Designing a small helical binder for ribosomal protein eL33

How does a small protein settle onto a surface crowded with positive charge? The target is large ribosomal subunit protein eL33 from a TACK group archaeon, and the site mixes arginines with nonpolar and aromatic side chains, mostly on strands. A binder must accommodate both kinds of chemistry.

Target sequence: MIRAPGLIISFRRGPRYQYNRQVLIKILDENIPRRSLVGARVEYVDKHGNRYVGRIVRVHGKGWNNVYRAIFYHGLPGQAINSRVVVIKK

Starting binder: QQQEEEEEEELERFLEQFFMWVIRGPKYPEELREKLEYYEREARGSPPQYRRILEEIVEFLEEFLEEVERRRQQQQ

Structure prediction before any mutation:
């Protein structure tokens, strides 16, 4: 089991997605191997205690920047930018 | 090894496109259940590198179906 802290650094913009479900996550632990987190569960809890769940779907770019694309099952509030998340891979 | 990495990247793009397809618009639960059963069978019959991705799809569909049911109960 891998449990790693991450940071939501941006929403991905697309003409077809109005709910801000796609985000870039920077993994804060630099010792985790490239691609090992693909498929991992991502959890974000807002200030009200609401839990948002998503998945890491791919490495963003070449993987040198420790940034991953994640897709959440429901749209995140805009204040999720710069918030901590937990990434869990079994 | 370069060919294996490119193949893995293609599988990751497939995973991303599948997740996007599922969350973009309304789907009937029966449609998603059929996909779940299909990918469960494919995972059992696949080599290890493909099995990993197929199992991620199965786990995603199970969680997504549970989340859809949970949200409907909260909105009723």
């Amino acid at each position: 089991m891998i449990r790693a802290p991450g940071l939501i650094i941006s929403f991905r913009r697309g003409p077809r997605y109005q709910y801000n479900r796609q985000v870039l996550i920077k993994i804060l632990d630099e010792n985790i191997p490239r691609r090992s987190l693909v498929g991992a569960r991502v959890e974000y809890v807002d200030k009200h205690g609401n839990r948002y769940v998503g998945r890491i779907v791919r490495v963003h770019g070449k993987g040198w920047n420790n940034v991953y694309r994640a897709i959440f099952y429901h749209g995140l509030p805009g204040q999720a930018i710069n918030s901590r998340v937990v990434v869990i891979k079994k | 090894q370069q060919q294996e990495e490119e193949e893995e990247e293609e599988l990751e793009r497939f995973l991303e496109q599948f997740f996007m397809w599922v969350i973009r618009g309304p789907k009937y639960p029966e449609e998603l259940r059929e996909k779940l059963e299909y990918y469960e069978r494919e995972a059992r019959g696949s080599p290890p590198q493909y099995r990993r991705i197929l199992e991620e799809i199965v786990e995603f569909l199970e969680e997504f179906l549970e989340e859809v049911e949970r949200r409907r109960q909260q909105q009723q």

All structures and binding effects here are computed, and none has been tested by experiment. Each mutant is compared with the parent, the best design so far. Edited residues belong to the binder, which faces the target with helices 1 and 3; the partners they touch belong to the target.

Problem. Glu67, in helix 3, hydrogen-bonds to and rests against target His74. What comes of changing glutamate 67 to serine?

Solution. The edit is predicted to impair binding and is dropped. The mutant has no reliable placement on the target; serine may be too short to reach it.

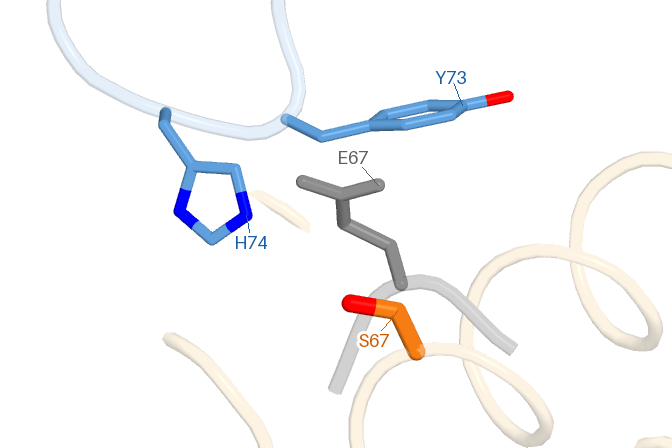
Glutamate 67 to serine, overlaid on the parent's pose near Tyr73 and His74, with the old side chain gray, the new orange and target residues blue. In every panel, a dashed line is a polar contact in that particular model; only those that persist from model to model count as bonds in the text.

Problem. Glu63 pairs with target Arg41 and Arg55 and hydrogen-bonds to Tyr73, while Arg71 hydrogen-bonds to His74. What if we change glutamate 63 to aspartate and arginine 71 to methionine?

Solution. The prediction is essentially unchanged, so the parent stays. Asp63 keeps its salt bridges and hydrogen bond, suggesting a shorter acid suffices, and Met71 still touches His74.

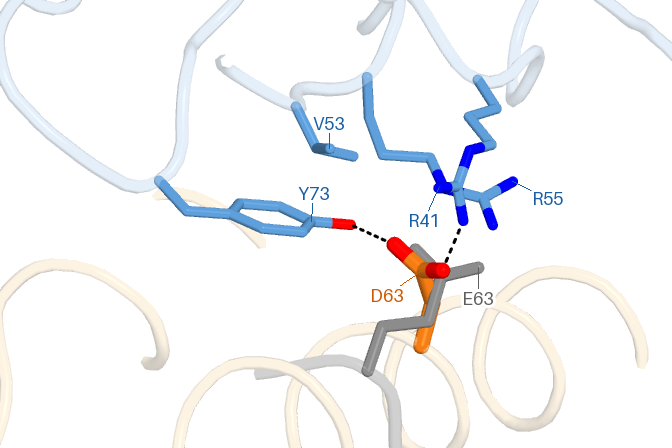
Glutamate 63 to aspartate, near target Arg41, Arg55 and Tyr73.

Problem. Met20 touches target Gln22 and Ile71, Glu56 touches Gly39 and pairs with Lys89, and Glu67 meets His74. How do methionine 20 to leucine, glutamate 56 to isoleucine and glutamate 67 to tyrosine fare together?

Solution. They are predicted to improve binding greatly, and this mutant becomes the parent. Leu20 keeps the same partners, Ile56 covers Val38 and Gly39, and Tyr67 lies against Tyr73. Added nonpolar contact plausibly outweighs the lost bonds to Lys89 and His74, though no single edit can be credited.

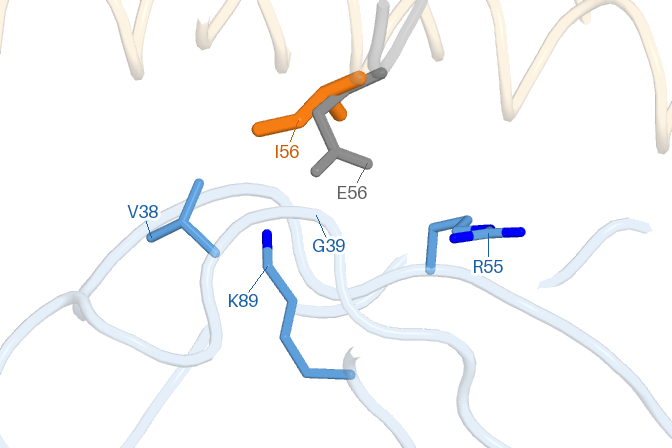
Glutamate 56 to isoleucine, near target Val38, Gly39 and Lys89.

Problem. Ile23, in helix 1, touches target Arg21 and Ile71, with a backbone hydrogen bond to Arg21. Does changing isoleucine 23 to valine matter?

Solution. It is predicted to be tolerated, without gain, and is not kept. Valine retains the hydrogen bond and the Ile71 contact, which apparently suffice.

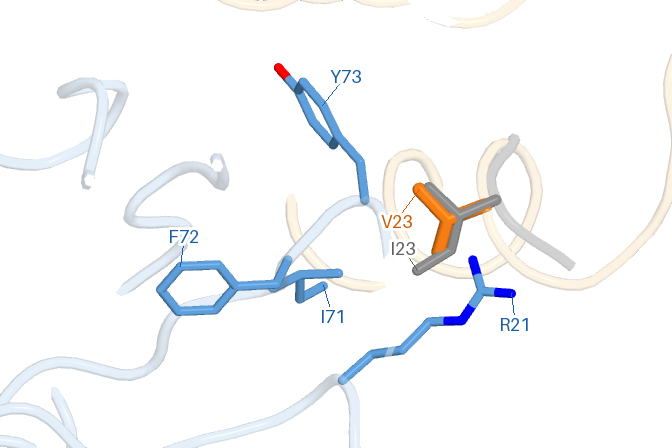
Isoleucine 23 to valine, near target Arg21 and Ile71.

Problem. Leu15, also in helix 1, leans on target Val57. What follows from leucine 15 to serine?

Solution. The calculation disfavors it, and the parent stands. Ser15 makes no lasting contact, and binder Glu12 loses its hold on target Arg58 and Val59. Leucine probably steadies this stretch by covering Val57.

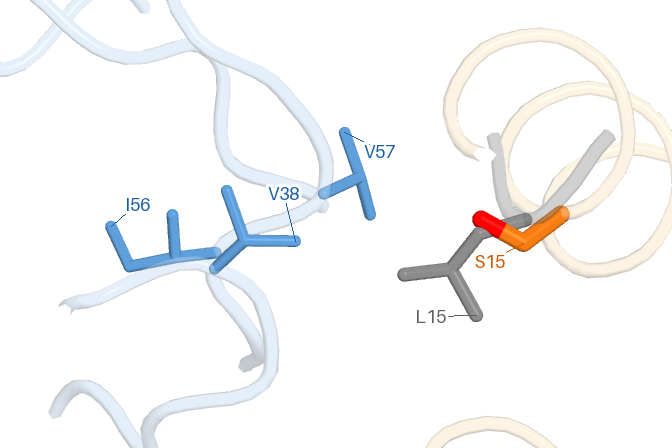
Leucine 15 to serine, near target Val38 and Val57.

Problem. Neither Leu11 in helix 1 nor Pro26 in a loop consistently touches the target. What about leucine 11 to histidine with proline 26 to asparagine?

Solution. The pair comes out ahead in the prediction and is carried forward. Neither new residue engages the target. Binder Arg52 gains a hydrogen bond to the backbone of target Arg35, but the contacts do not really explain the improvement.

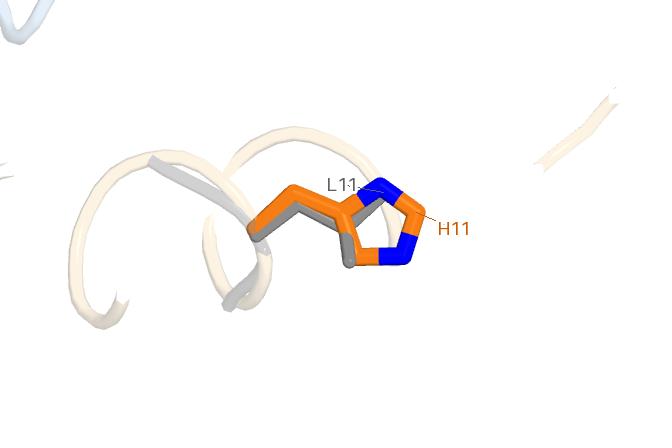
Leucine 11 to histidine, with no target residue close enough to draw.

Problem. Ile23 touches target Arg21 and Ile71, Phe60 touches Tyr73, and binder Arg71 now has no steady partner. Suppose we change isoleucine 23 to tryptophan, phenylalanine 60 to threonine and arginine 71 to threonine?

Solution. This is predicted to be severely damaging and is discarded. No dependable pose emerges. Crowding at 23 or losing the ring beside Tyr73 could be responsible.

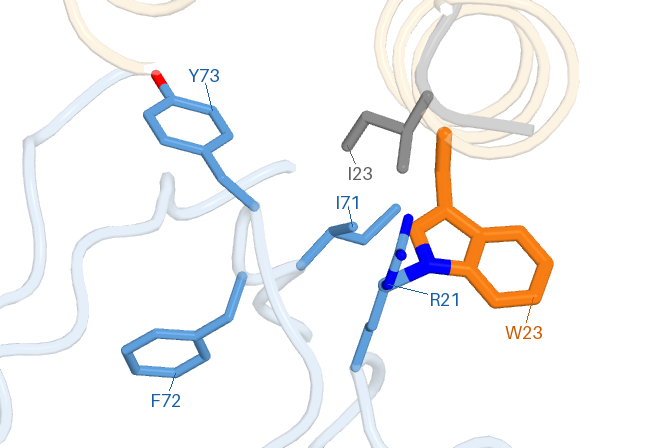
Isoleucine 23 to tryptophan, near target Arg21, Ile71 and Tyr73.

Problem. In helix 1, Glu5 pairs with target Arg34 and Arg35, Glu12 with Arg35, and Glu16 with Arg12, Arg58 and Arg69. What do glutamate 5 to valine, glutamate 12 to aspartate and glutamate 16 to glutamine do?

Solution. They are computed to be highly unfavorable, so the parent remains. Val5 loses contact, Asp12 keeps Arg35 but misses a backbone hydrogen bond to Val59, and Gln16 merely touches Val57. Removing charge opposite so many arginines is the likely cost.

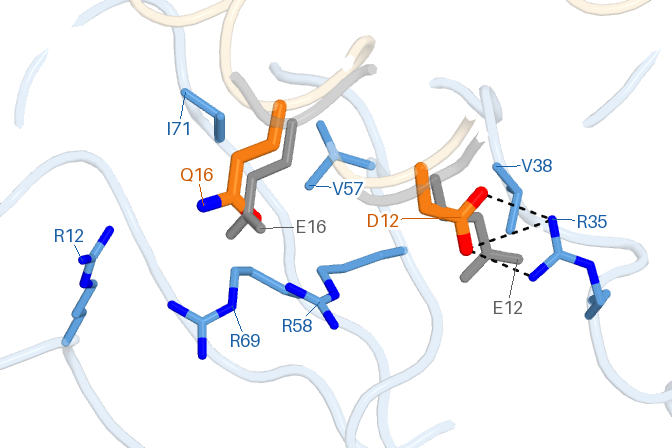
Glutamate 16 to glutamine and glutamate 12 to aspartate, near target Arg12, Arg35, Arg58 and Arg69.

Problem. Ile23 sits against target Arg21 and Ile71, and Glu59, in helix 3, pairs with Arg55. How does isoleucine 23 to tryptophan fare alongside glutamate 59 to aspartate?

Solution. The mutant falls far behind in the prediction and is set aside. Trp23 leaves Arg21 for Ile71, Phe72 and Tyr73, while Asp59 keeps Arg55 and adds Lys90. Since the charge pairing survives, suspicion falls on tryptophan's bulk.

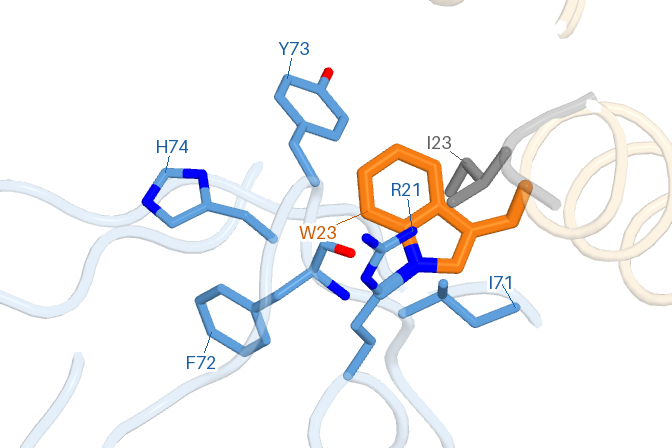
Isoleucine 23 to tryptophan, near target Ile71, Phe72 and Tyr73.

Problem. Glu8 touches target Arg35, Ile23 touches Arg21 and Ile71, and Ile56 covers Val38 and Gly39. What happens with glutamate 8 to tryptophan, isoleucine 23 to glutamate and isoleucine 56 to arginine?

Solution. The calculation strongly disfavors the set, which is dropped. The binder's position becomes uncertain, perhaps because charged groups now face nonpolar patches.

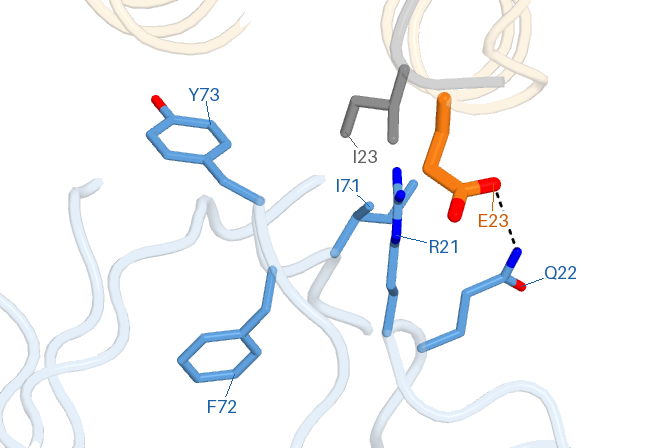
Isoleucine 23 to glutamate, near target Arg21 and Ile71.

Problem. Phe19, in helix 1, lies on target Arg55 and Val57, and Glu59 pairs with Arg55. What is the effect of phenylalanine 19 to tyrosine with glutamate 59 to leucine?

Solution. It is predicted to impair binding sharply, and neither edit is kept. Tyr19 keeps the same partners, but Leu59 only grazes Arg55. The lost salt bridge is a likely cause, though the added hydroxyl may contribute.

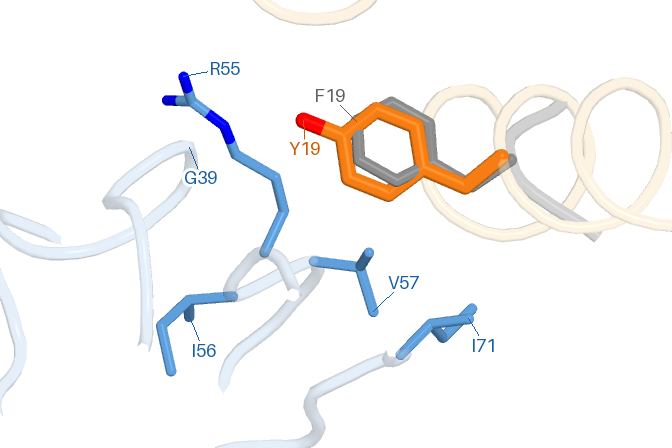
Phenylalanine 19 to tyrosine, near target Arg55 and Val57.

Problem. Glu16 reaches target Arg12, Arg58 and Arg69, while Tyr67 rests on Tyr73 and hydrogen-bonds to its backbone. What if we change glutamate 16 to aspartate and tyrosine 67 to lysine?

Solution. The pair is computed to be very unfavorable and is abandoned. Asp16 keeps Arg58 and Arg69 but loses Arg12; Lys67 touches Tyr73 without the hydrogen bond. Shorter reach, or positive charge near a basic surface, may be to blame.

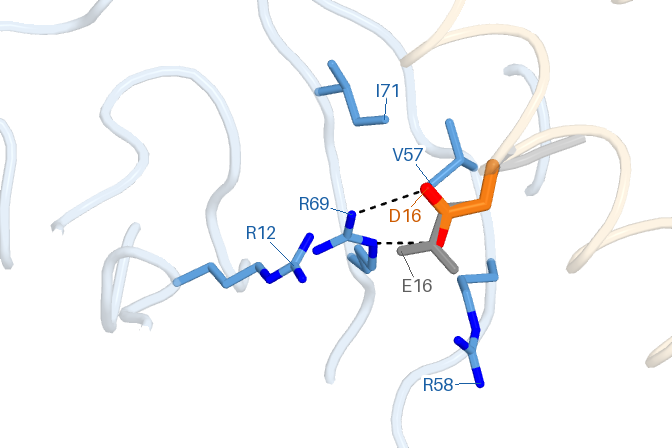
Glutamate 16 to aspartate, near target Arg12, Arg58 and Arg69.

Problem. Phe19 still lies across target Arg55 and Val57. What does phenylalanine 19 to valine do alone?

Solution. It is predicted to be advantageous and joins the parent. Val19 nestles against Val57 and Ile71, and binder Glu63 now also packs against target Arg41. A compact side chain probably fits this aliphatic patch better than a ring.

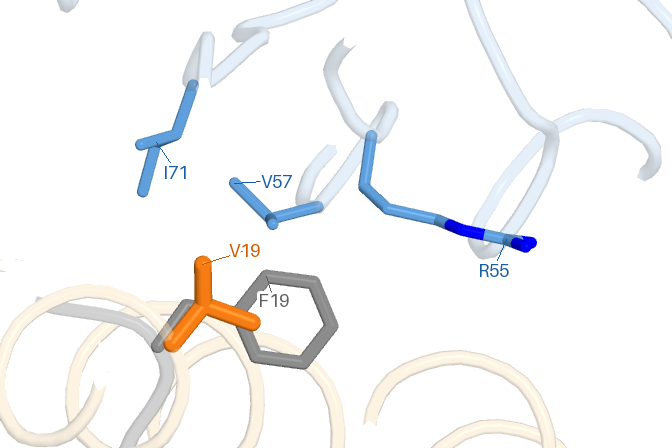
Phenylalanine 19 to valine, near target Arg55, Val57 and Ile71.

Problem. Glu16 pairs with target Arg12, Arg58 and Arg69, and Val19 touches Val57 and Ile71. How do glutamate 16 to valine and valine 19 to threonine compare?

Solution. They come out far behind in the prediction and are rejected. No convincing pose is found, plausibly because the arginines lose their acid while the nonpolar patch receives a hydroxyl.

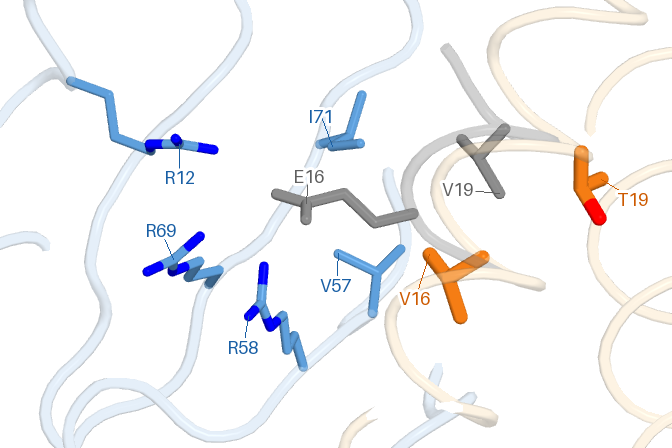
Glutamate 16 to valine and valine 19 to threonine, overlaid on the parent's pose near target Val57, Arg58, Arg69 and Ile71.

Problem. Leu15 touches target Val57, and Ile56 touches Gly39. What results from leucine 15 to glutamine with isoleucine 56 to alanine?

Solution. The edits are predicted to be highly damaging, leaving the parent in place. The binder shifts, and neither new residue holds a contact. These nonpolar side chains seem to help locate the helices.

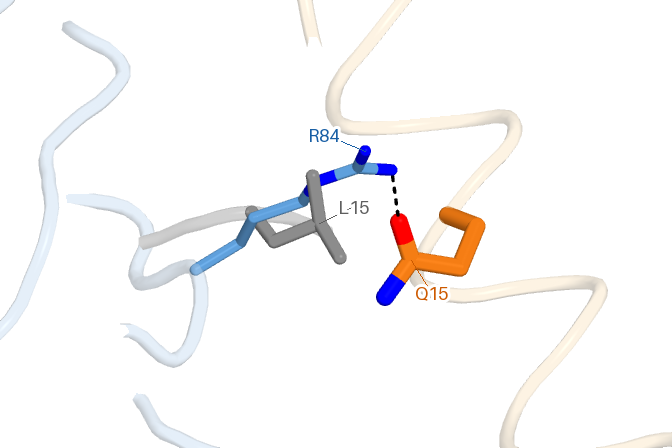
Leucine 15 to glutamine, with the parent overlaid on the mutant's pose, near target Arg84.

Problem. Glu8 pairs with target Arg35, Glu59 with Arg55, and Glu63 with Arg41 and Arg55. Consider glutamate 8 to tyrosine, glutamate 59 to aspartate and glutamate 63 to aspartate: how do they fare?

Solution. The calculation favors them, and all are carried forward. Tyr8 lies against Arg35, Asp59 bridges Arg55 and Lys90, and Asp63 keeps its salt bridges and hydrogen bond to Tyr73. Shorter acids may suit this basic cluster, but their share cannot be separated from tyrosine's.

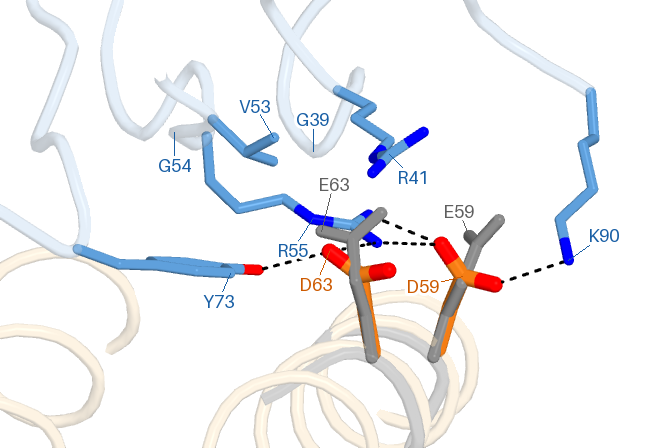
Glutamates 59 and 63 to aspartate, near target Arg41, Arg55, Tyr73 and Lys90.

Problem. Arg52, in helix 3, hydrogen-bonds to the backbone of target Arg35. What about arginine 52 to lysine?

Solution. The edit is computed to be neutral and is not adopted. Lys52 has no steady partner, so that hydrogen bond appears dispensable.

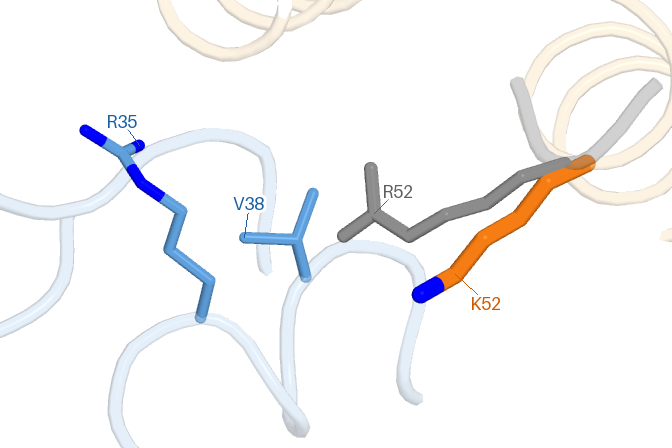
Arginine 52 to lysine, near target Arg35 and Val38.

Problem. Glu5 pairs with target Arg34 and Arg35, Glu12 pairs with Arg35, and Leu15 touches Val57. What follows from glutamate 5 to alanine, glutamate 12 to glutamine and leucine 15 to valine?

Solution. The mutant is predicted to impair binding greatly and is discarded. Val15 still touches Val57 and Gln12 keeps the backbone hydrogen bond to Val59, but the salt bridges from positions 5 and 12 vanish, which likely explains the loss.

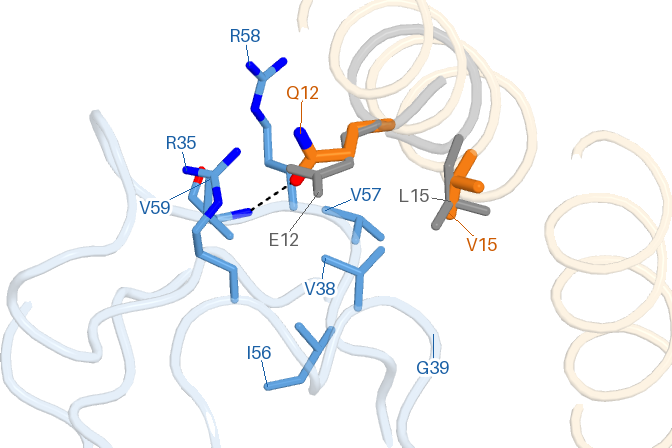
Glutamate 12 to glutamine and leucine 15 to valine, near target Arg35, Val57 and Val59.

The best design is therefore the parent that gained Tyr8, Asp59 and Asp63. It also carries His11, Val19, Leu20, Asn26, Ile56 and Tyr67, and comes out far ahead of the start in the prediction, with a confidently modeled interface.

Final binder: QQQEEEEYEEHERFLEQFVLWVIRGNKYPEELREKLEYYEREARGSPPQYRRILEIIVDFLEDFLEYVERRRQQQQ

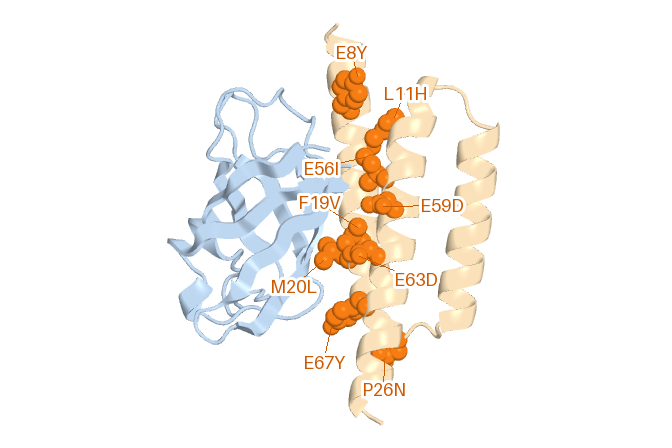
The final complex, with the target pale blue, the binder pale orange and side chains that differ from the start as orange spheres.

What does this target want? The predictions favor acids facing its arginines: glutamates at binder positions 5, 12 and 16 for target Arg34, Arg35, Arg58 and Arg69, and aspartates at 59 and 63 for Arg41, Arg55 and Lys90. Between these, they favor aliphatic side chains: binder Leu15, Val19, Leu20 and isoleucine or valine at 23 around target Val57 and Ile71, and Ile56 over Val38 and Gly39. The best design also sets binder Phe60, Phe64 and Tyr67 around target Tyr73.

The predictions argue against neutralizing those acids, putting polar groups at 15, 19 or 56, placing tryptophan or glutamate at 23, and shrinking 67 to serine. Most of these lessons come from combined edits; the clearest single-edit evidence favors valine over phenylalanine at 19, leucine over serine at 15, and more reach than serine offers at 67.